Client: Which surface of the target does this antibody Fv cover? The target is a KANL3/Tex30 alpha/beta hydrolase-like domain-containing protein from Glycine subgen. Soja.

Target sequence: MVACMKDINVSAVVCLGYPLKGINGAVRDETLLQLTVPTKFVQGSKDALCPLEKLEATRKKMKVPNELHVIDGGDHSFKIGKKHLQANNSTQDEAEDVAVQAIAAFFFRSLEG

Starting design: VH: QVQLVQSGAEVKKPGSSVKVSCKASGGTLRVIVISWVRQAPGQGLEWMGWIGQEFGGPNYAQKFQGRVIITADESSNTAYMELNSLKSEDTAVYYCAKLSLRLRDGGGGISPYGLDIWGQGTMVTVSS VL: DIVLTQTPLSLPVSLGDQASISCRSSQSLLDSNGDSSLHWYLQKPGQSPKLLIYKVSDRASGVPDRFSGSGSGTDFTLKISRVEAEDLGVYFCSQSDLLLRTTFGAGTKLELK

Modelled complex:
Amino acid sequence: MVACMKDINVSAVVCLGYPLKGINGAVRDETLLQLTVPTKFVQGSKDALCPLEKLEATRKKMKVPNELHVIDGGDHSFKIGKKHLQANNSTQDEAEDVAVQAIAAFFFRSLEG
Amino acid sequence: QVQLVQSGAEVKKPGSSVKVSCKASGGTLRVIVISWVRQAPGQGLEWMGWIGQEFGGPNYAQKFQGRVIITADESSNTAYMELNSLKSEDTAVYYCAKLSLRLRDGGGGISPYGLDIWGQGTMVTVSS
Amino acid sequence: DIVLTQTPLSLPVSLGDQASISCRSSQSLLDSNGDSSLHWYLQKPGQSPKLLIYKVSDRASGVPDRFSGSGSGTDFTLKISRVEAEDLGVYFCSQSDLLLRTTFGAGTKLELK
């Protein structure tokens, strides 16, 4: 699920599960390179539509401050396999809560500049 | 669910310092805002400050600026409050508490939802 | 600085009574969404405070529906429809601002006649 949220009072963007790979595997970063406000990415580490190495390359080209929260083991829908959760003594709900809290921190910092 | 467990009671002499710990479980202090609140015997609640590593804190109440140091250690998932130059009026129960934050509808920032999880409190007695 | 004034400071009751506690803010607590970050806590004897009502009127998890909150702007009320023994203690109103600073009212002691 792809979503970008813009906060009128904060002037910042959060991208949830951005599909960086296009049709035939080409990087689709044109819109991201045009962003003019602080940007946060939230991505699953196992999201096949957004290899983290490719996202890192795009983030380095971006002209705005940007940051990344990785959902360890998460797919494109941020779902984490049961064995992965057990190996890390975690739950799906806990991983989602951490991501939401990271987004809240990003917006708070953006309020103050 | 997040739980907060504080260090044990302390008896201190005037002029000394105290450092109270607050260990979190069920969540990571990296993204959690911890507030410190004290309550002198028979008195109300007094906010001292907050810390949240990704929120850019610590932030202190003006009354305690210069005497309080609030820190957090992500590796042990523990927050600390240190109060220096203790006086008898610093005798109180010291609480750590998690500030609940939610995203506002429509992506309009964040909204504080109160201190939803509290530690058990740490009694600090300052006497000669 | 925002000041929260609670009345009464002491509220003697019999079990089964209705109880009503007022909290008045020195400044309007309305934000741009029309919401107010006004919360209520109960501290039972010998215990930590416990969040009871958040955002004026929403009950925290596990709080019985005999507790209700209301108000807007500067005037807020907590009501208990039928007081039970477990409700005795000190009630605090509180507000948090966008810098995450917190203010408490002085408290209202709900106690048996």
């Amino acid at each position: 699920m792809v979503a970008c949220m813009k906060d009128i009072n904060v002037s910042a963007v959060v991208c949830l599960g951005y599909p960086l790979k296009g049709i035939n595997g080409a990087v689709r970063d044109e819109t991201l390179l045009q962003l003019t406000v602080p940007t946060k990415f939230v991505q699953g580490s196992k999201d096949a539509l957004c290899p983290l190495e490719k996202l890192e390359a795009t983030r380095k080209k971006m002209k705005v401050p940007n940051e990344l929260h990785v959902i360890d083991g998460g797919d494109h829908s941020f779902k984490i396999g049961k064995k992965h959760l057990q190996a890390n003594n975690s739950t799906q709900d806990e991983a989602e809560d951490v991501a939401v809290q990271a987004i809240a921190a990003f917006f708070f910092r953006s309020l103050e500049g | 669910q997040v739980q907060l467990v504080q260090s044990g009671a302390e008896v201190k002499k005037p002029g000394s310092s105290v450092k109270v710990s607050c260990k979190a479980s069920g969540g990571t202090l990296r993204v959690i805002v911890i507030s410190w609140v004290r309550q002198a015997p028979g008195q109300g609640l007094e906010w001292m400050g907050w810390i949240g590593q990704e929120f850019g804190g610590p932030n202190y109440a003006q009354k305690f600026q210069g005497r309080v140091i609030i820190t957090a250690d992500e590796s042990s998932n523990t927050a600390y409050m240190e109060l220096n130059s203790l006086k008898s009026e610093d005798t109180a129960v010291y609480y750590c508490a998690k500030l609940s934050l939610r995203l506002r509808d429509g992506g309009g920032g964040i909204s504080p939802y109160g201190l939803d999880i509290w530690g058990q409190g740490t009694m600090v007695t300052v006497s000669s | 600085d925002i000041v929260l004034t609670q009345t009464p400071l002491s509220l003697p009751v019999s079990l089964g009574d209705q109880a009503s506690i007022s909290c008045r803010s020195s400044q309007s607590l309305l934000d741009s969404n029309g919401d107010s970050s006004l919360h209520w806590y109960l501290q039972k004897p010998g215990q930590s405070p416990k969040l009871l009502i958040y955002k004026v009127s929403d009950r925290a998890s596990g709080v019985p529906d005999r507790f209700s909150g209301s108000g807007s702007g500067t005037d807020f009320t907590l009501k208990i429809s039928r007081v039970e023994a477990e409700d005795l203690g000190v009630y605090f109103c509180s507000q948090s601002d966008l810098l995450l600073r917190t203010t408490f009212g002085a408290g209202t002691k709900l106690e048996l006649k």

Consultant: Mainly one face of the helix near its C terminus, including the target's Val98, Gln101, Ala104, Ala105, Phe108 and Arg109, plus a neighbouring loop around Asp7. Binder residues are labelled heavy or light and numbered sequentially along each chain. Every structure and binding outcome here is computed rather than measured.

Client: The first trial is heavy Ile32Asn + light Asn33His, in CDR-H1 and CDR-L1. Neither original residue has a steady target contact. Does the pair reduce affinity?

Consultant: No, predicted affinity increases, and this becomes the working design. Heavy Asn32 brushes the target's Gln101, while light His33 makes no steady contact. Elsewhere, heavy Leu101 gains a backbone hydrogen bond to Gln101, and heavy Gly109 loses one to the target's Asp7. The benefit may be indirect, and neither change can be credited alone.

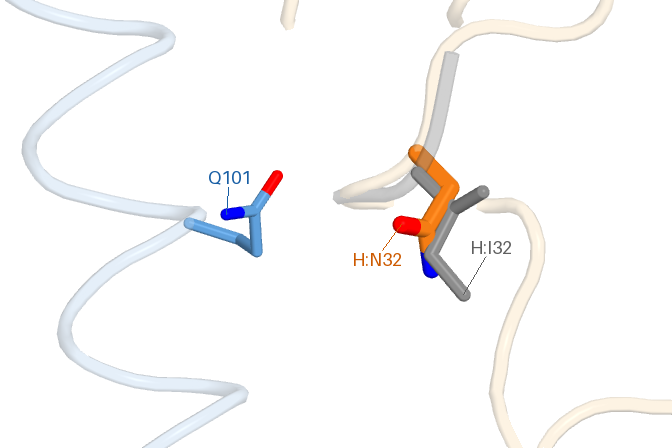
Heavy Ile32Asn beside target Gln101, with the old side chain in gray, the new one in orange and the target in blue. Each close-up shows one of several predicted models, with close polar atoms joined by dashes; the text follows the consensus of the predictions, so the two can differ.

Client: Heavy Phe55 in CDR-H2 rests against the target's Ala104, Ala105 and Phe108, and heavy Gly109 in CDR-H3 grazes its Phe107 and Leu111. Is heavy Phe55Ala + Gly109Leu likely to strengthen binding?

Consultant: No, it is predicted to weaken it greatly, leaving no reliable bound arrangement. Removing the ring could empty a hydrophobic contact, and leucine could crowd the loop, but this trial cannot separate the two.

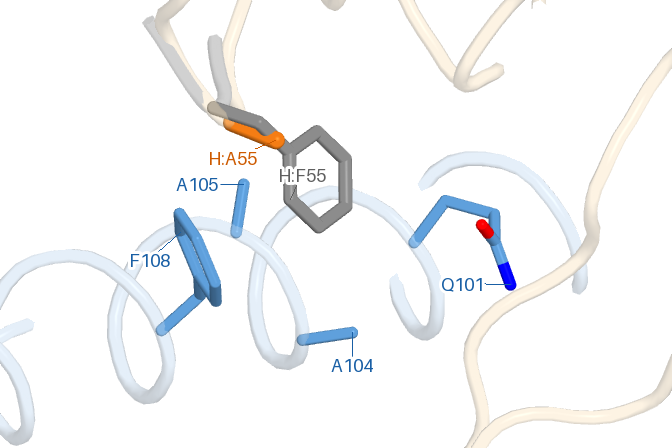
Heavy Phe55Ala laid onto the earlier pose, with target Gln101, Ala104, Ala105 and Phe108.

Client: Heavy Gly107 in CDR-H3 lightly touches the target's Met5 and Lys6. Does heavy Gly107Arg lose or gain affinity relative to the working design?

Consultant: Neither, in the prediction, so glycine stays. Arginine skims the same residues and the target's Cys4, apparently finding room but no partner for its charge.

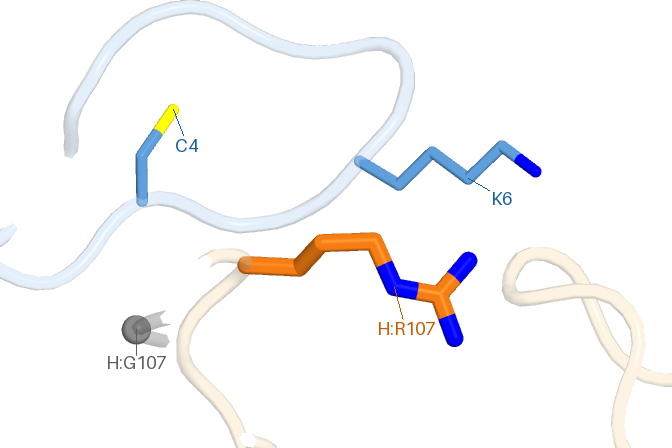
Heavy Gly107Arg, with the old binder laid onto the new pose, near target Cys4 and Lys6.

Client: Heavy Arg30 in CDR-H1 grazes the target's Val98, and heavy Ile110 in CDR-H3 sits against its Ala104 and Phe108. Does heavy Arg30Glu + Ile110Tyr reduce affinity?

Consultant: Yes, predicted affinity falls sharply, and no dependable pose emerges. Tyrosine may be too bulky for isoleucine's place on the helix, or the new negative charge may be unwelcome near the target's acidic Glu94 and Asp97. Either could be responsible.

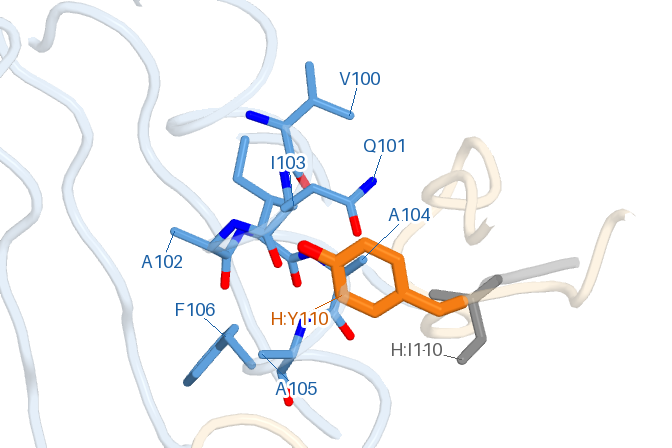
Heavy Ile110Tyr laid onto the earlier pose, beside target Val100 through Phe106.

Client: Light Leu100 in CDR-L3 leans on the target's Phe108. Is light Leu100Lys likely to strengthen binding?

Consultant: No, binding is predicted to be far weaker, with no convincing placement on the target. Lysine probably brings a charge that needs water into a hydrophobic cluster around Phe108.

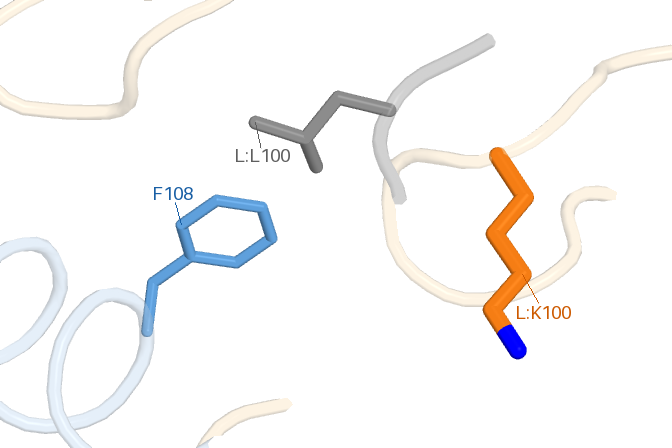
Light Leu100Lys beside target Phe108.

Client: Heavy Phe55Leu changes the ring lying over the target's Ala104, Ala105 and Phe108. Is that a loss or a gain?

Consultant: A large predicted loss, and the complex cannot be modelled with confidence. Leucine is hydrophobic too, so that property seems insufficient. The small target alanines leave a shallow surface that a broad, flat ring probably covers better.

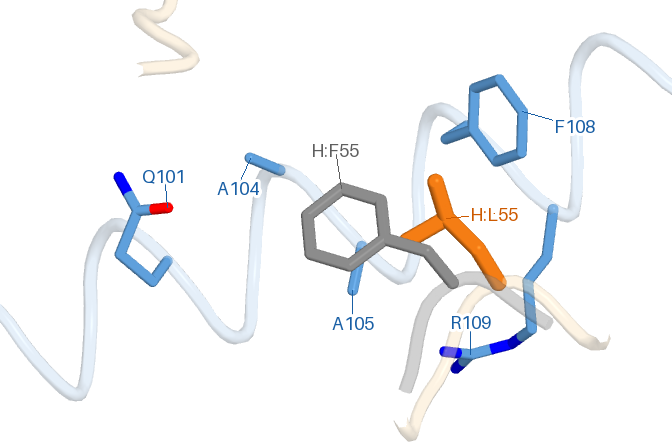
Heavy Phe55Leu laid onto the earlier pose, with target Gln101, Ala104, Ala105, Phe108 and Arg109.

Client: Heavy Leu101 in CDR-H3 has a backbone hydrogen bond to the target's Gln101. Does heavy Leu101Phe reduce affinity?

Consultant: No, predicted affinity rises, and the change joins the working design. Phenylalanine keeps that bond and settles against the target's Gln101 and Ala104. The pose shifts: heavy Leu103 trades the target's Ile103 and Ala104 for Met5, while heavy Gly109 and Ile110 gain backbone hydrogen bonds to its Lys6 and Asp7. Heavy Glu54 also escapes a close approach to the like-charged target Glu67. The ring probably fills space on the helix and reseats the loop.

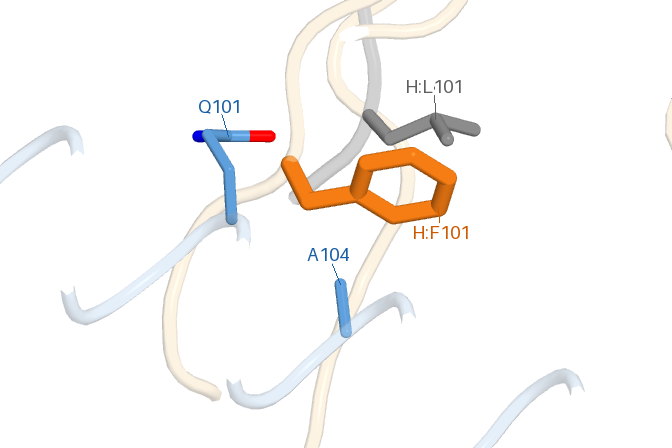
Heavy Leu101Phe with target Gln101 and Ala104.

Client: Heavy Leu99, in the same loop, only grazes the target's Gln101. Is heavy Leu99Phe likely to strengthen binding?

Consultant: Yes, the prediction favors it, and it is carried forward. The new ring still only grazes Gln101. However, heavy Lys98 gains a salt bridge to the target's Asp97 and heavy Gln1 a backbone hydrogen bond to its Glu94, while heavy Phe101 stops packing against Gln101. The effect looks indirect, perhaps through how the loop's base sits.

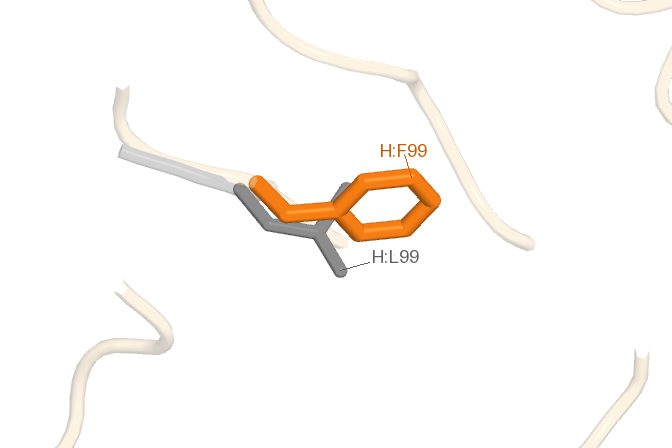
Heavy Leu99Phe, with no target residue close enough to be drawn.

Client: Heavy Glu54 in CDR-H2 makes a salt bridge and a backbone hydrogen bond with the target's Arg109. Light Ser32 in CDR-L1 hydrogen-bonds to its Asn9. Does heavy Glu54Asp + light Ser32Met lose or gain affinity?

Consultant: It loses a great deal of predicted affinity. Aspartate keeps the backbone bond but not the salt bridge, probably because it is too short. Methionine gives up Asn9 and lies against the target's Ile8. With both contacts gone, the blame is uncertain.

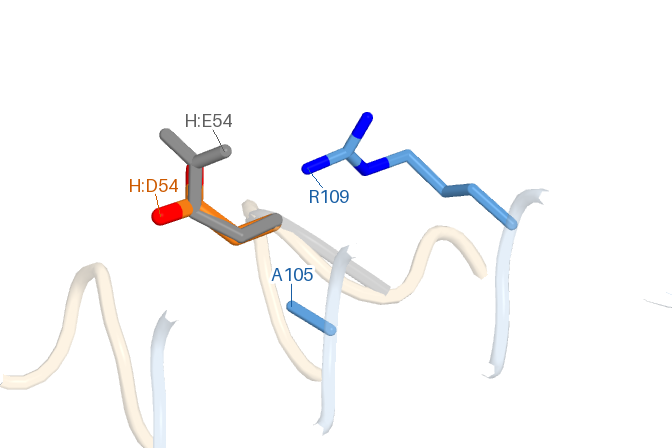
Heavy Glu54Asp with target Ala105 and Arg109.

Client: Does light Ser32Leu, replacing that same partner of the target's Asn9, reduce affinity?

Consultant: No, predicted affinity holds steady, and serine stays. Leucine rests on the target's Ile8, and light His33 takes up a hydrogen bond to Asn9, which may compensate. That points toward heavy Glu54Asp as the problem in the previous trial, though leucine is not methionine.

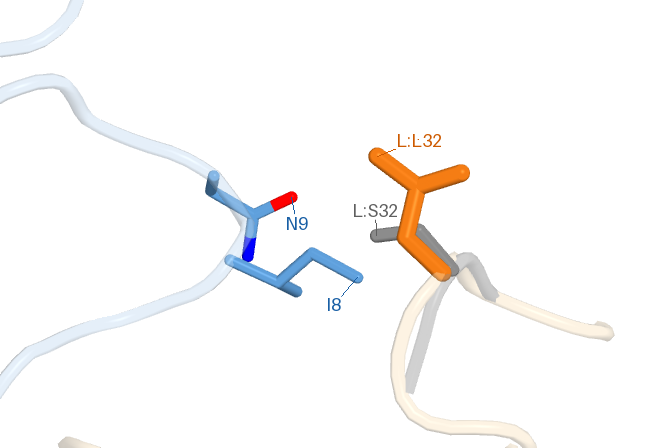
Light Ser32Leu with target Ile8 and Asn9.

Client: Heavy Lys98 pairs with the target's Asp97, and light Ser32 with its Asn9. Is heavy Lys98Gln + light Ser32Gly likely to strengthen binding?

Consultant: No, the prediction is weaker binding. Neutral glutamine has no steady target contact, and glycine merely brushes the target's Ile8. The lost salt bridge is a plausible cause, but glycine also drops a hydrogen bond and may loosen its loop.

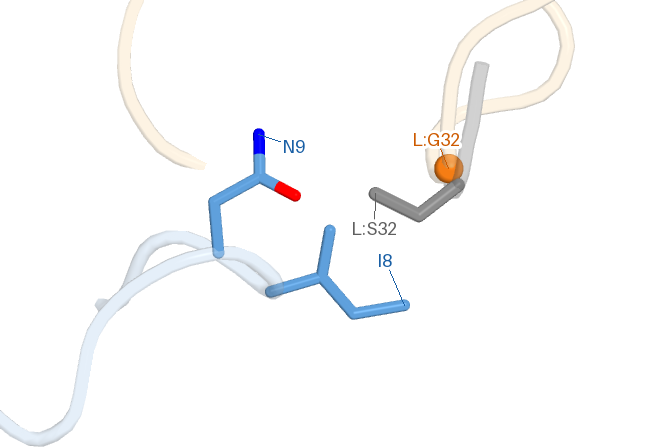
Light Ser32Gly with target Ile8 and Asn9.

Client: Light Leu98 in CDR-L3 has glancing contacts with the target's Asn9, Phe108 and Leu111. Does light Leu98Ser lose or gain affinity?

Consultant: Neither, as modelled, so leucine is kept. Serine still skims Phe108 and Leu111. This position seems peripheral, unlike light Leu100.

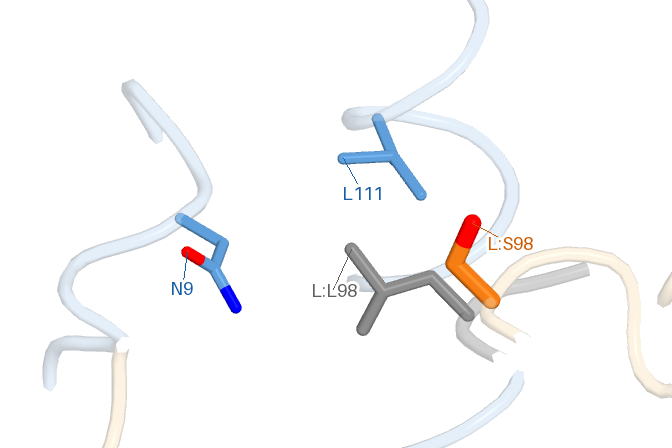
Light Leu98Ser with target Asn9 and Leu111.

Client: Light Leu30 in CDR-L1 has no steady target contact. Does light Leu30Val reduce affinity?

Consultant: No, predicted affinity is about the same, and the working design stands. Valine makes no steady contact either, and this modest trim probably leaves the loop much as it was.

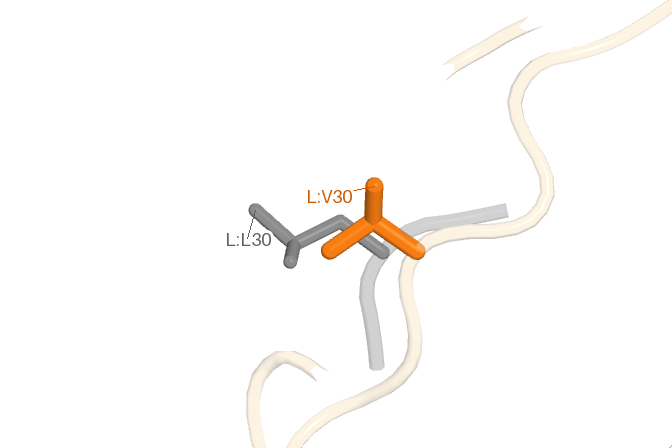
Light Leu30Val, with no target residue close enough to be drawn.

Client: Heavy Ser100 in CDR-H3 just reaches the target's Gln101. Is heavy Ser100Leu likely to strengthen binding?

Consultant: No, it is predicted to weaken it severely. Leucine finds no steady target contact. Heavy Phe101 regains packing against Gln101 but loses its backbone hydrogen bond there, and heavy Lys98 loses its salt bridge to the target's Asp97. The larger, nonpolar side chain probably distorts the loop between them.

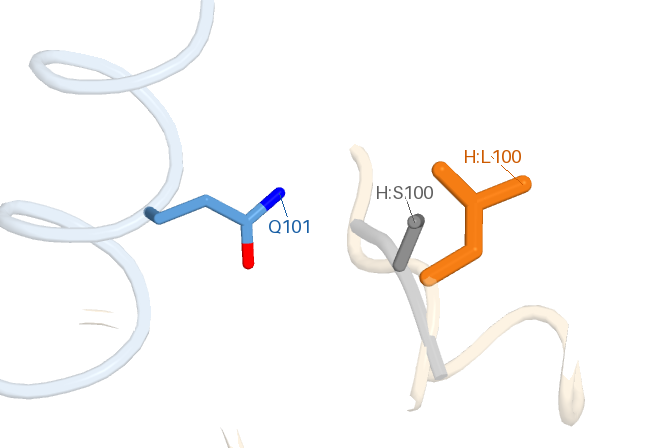
Heavy Ser100Leu beside target Gln101.

Client: Heavy Asn32 brushes the target's Gln101, and heavy Asn32Ile restores the starting residue. Loss or gain?

Consultant: Neither is predicted, so asparagine stays. Isoleucine again has no steady contact. Light Asn33His may therefore have mattered more in the first trial, although the surrounding design has changed since then.

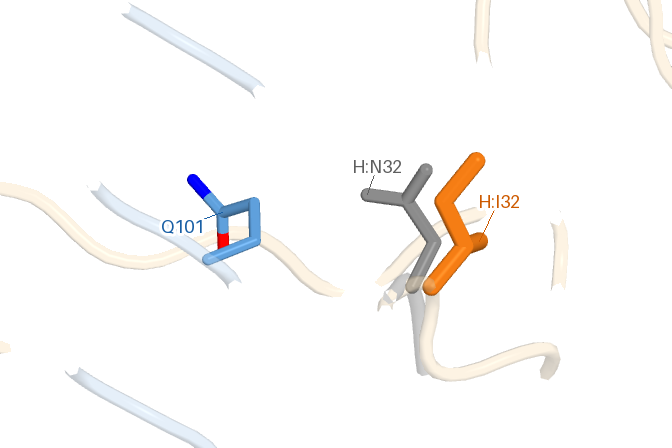
Heavy Asn32Ile beside target Gln101.

Client: Does heavy Glu54Tyr reduce affinity? The glutamate holds the target's Arg109 by a salt bridge and a backbone hydrogen bond.

Consultant: Yes, predicted affinity decreases. Tyrosine keeps the backbone bond and lies against the target's Ala105, but that apparently does not repay the lost salt bridge. Both variants at this position lose that bridge, which suggests it needs glutamate's charge and reach together.

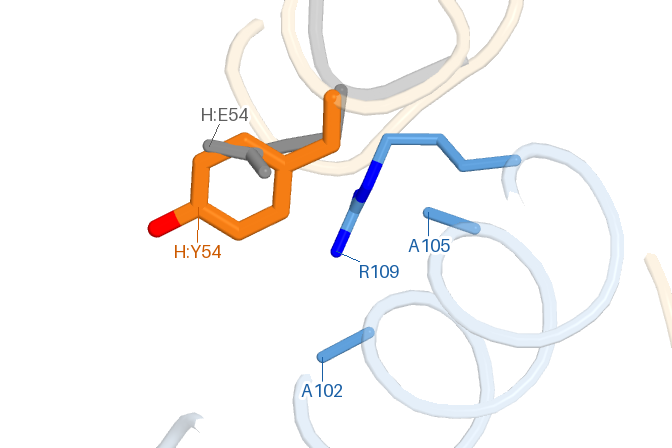
Heavy Glu54Tyr with target Ala102, Ala105 and Arg109.

Client: Heavy Phe55 still covers the target's Ala104, Ala105 and Phe108. Is heavy Phe55Ala on its own likely to strengthen binding?

Consultant: No, predicted binding is much weaker. The pose shifts, the alanine ends up against the target's Gln101, and heavy Glu54 loses its salt bridge to Arg109. As with leucine, the likely cause is the missing ring, which seems to hold CDR-H2 in place on the helix.

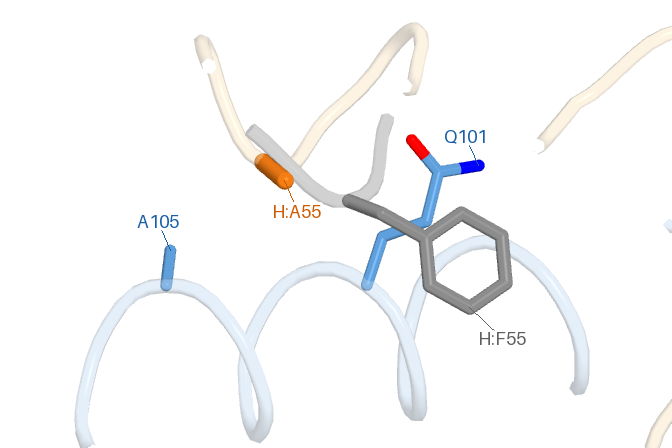
Heavy Phe55Ala, with the old binder laid onto the new pose, near target Gln101 and Ala105.

Client: Which design comes out best overall?

Consultant: The one with heavy Ile32Asn + Leu99Phe + Leu101Phe and light Asn33His. It is predicted to bind far better than the start, with moderate confidence in its modelled interface.

Final design: VH: QVQLVQSGAEVKKPGSSVKVSCKASGGTLRVNVISWVRQAPGQGLEWMGWIGQEFGGPNYAQKFQGRVIITADESSNTAYMELNSLKSEDTAVYYCAKFSFRLRDGGGGISPYGLDIWGQGTMVTVSS VL: DIVLTQTPLSLPVSLGDQASISCRSSQSLLDSHGDSSLHWYLQKPGQSPKLLIYKVSDRASGVPDRFSGSGSGTDFTLKISRVEAEDLGVYFCSQSDLLLRTTFGAGTKLELK

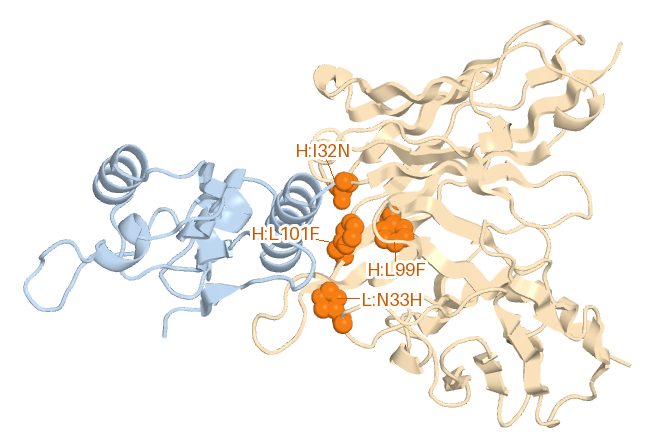
The whole final complex, with the target in pale blue, the binder in pale orange and the side chains that differ from the start as orange spheres.

Client: So what does this target want from a binder?

Consultant: The predictions favor hydrophobic cover over the target's Ala104, Ala105, Phe107 and Phe108. That means aromatic rings at heavy 55 and 101 and a nonpolar residue at light 100, supported by heavy Trp50 and Ile110. Heavy Val31 and Leu103 extend the cover, though neither was varied.

On either side, they favor matched charges: glutamate at heavy 54 for the target's Arg109 and, less certainly, lysine at heavy 98 for its Asp97. In CDR-H3, phenylalanine at heavy 99 and a small serine at heavy 100 seem to position the loop, which makes backbone hydrogen bonds with the target's Gln101, Lys6 and Asp7. Light His33 also meets the target's Asp7 and Ile8 in the final model.

Heavy 32 and 107 and light 30, 32 and 98 each tolerate a substitution without predicted benefit. The predictions argue against shrinking heavy Phe55, putting lysine at light 100, adding bulk at heavy 100, or giving up the salt bridge to the target's Arg109.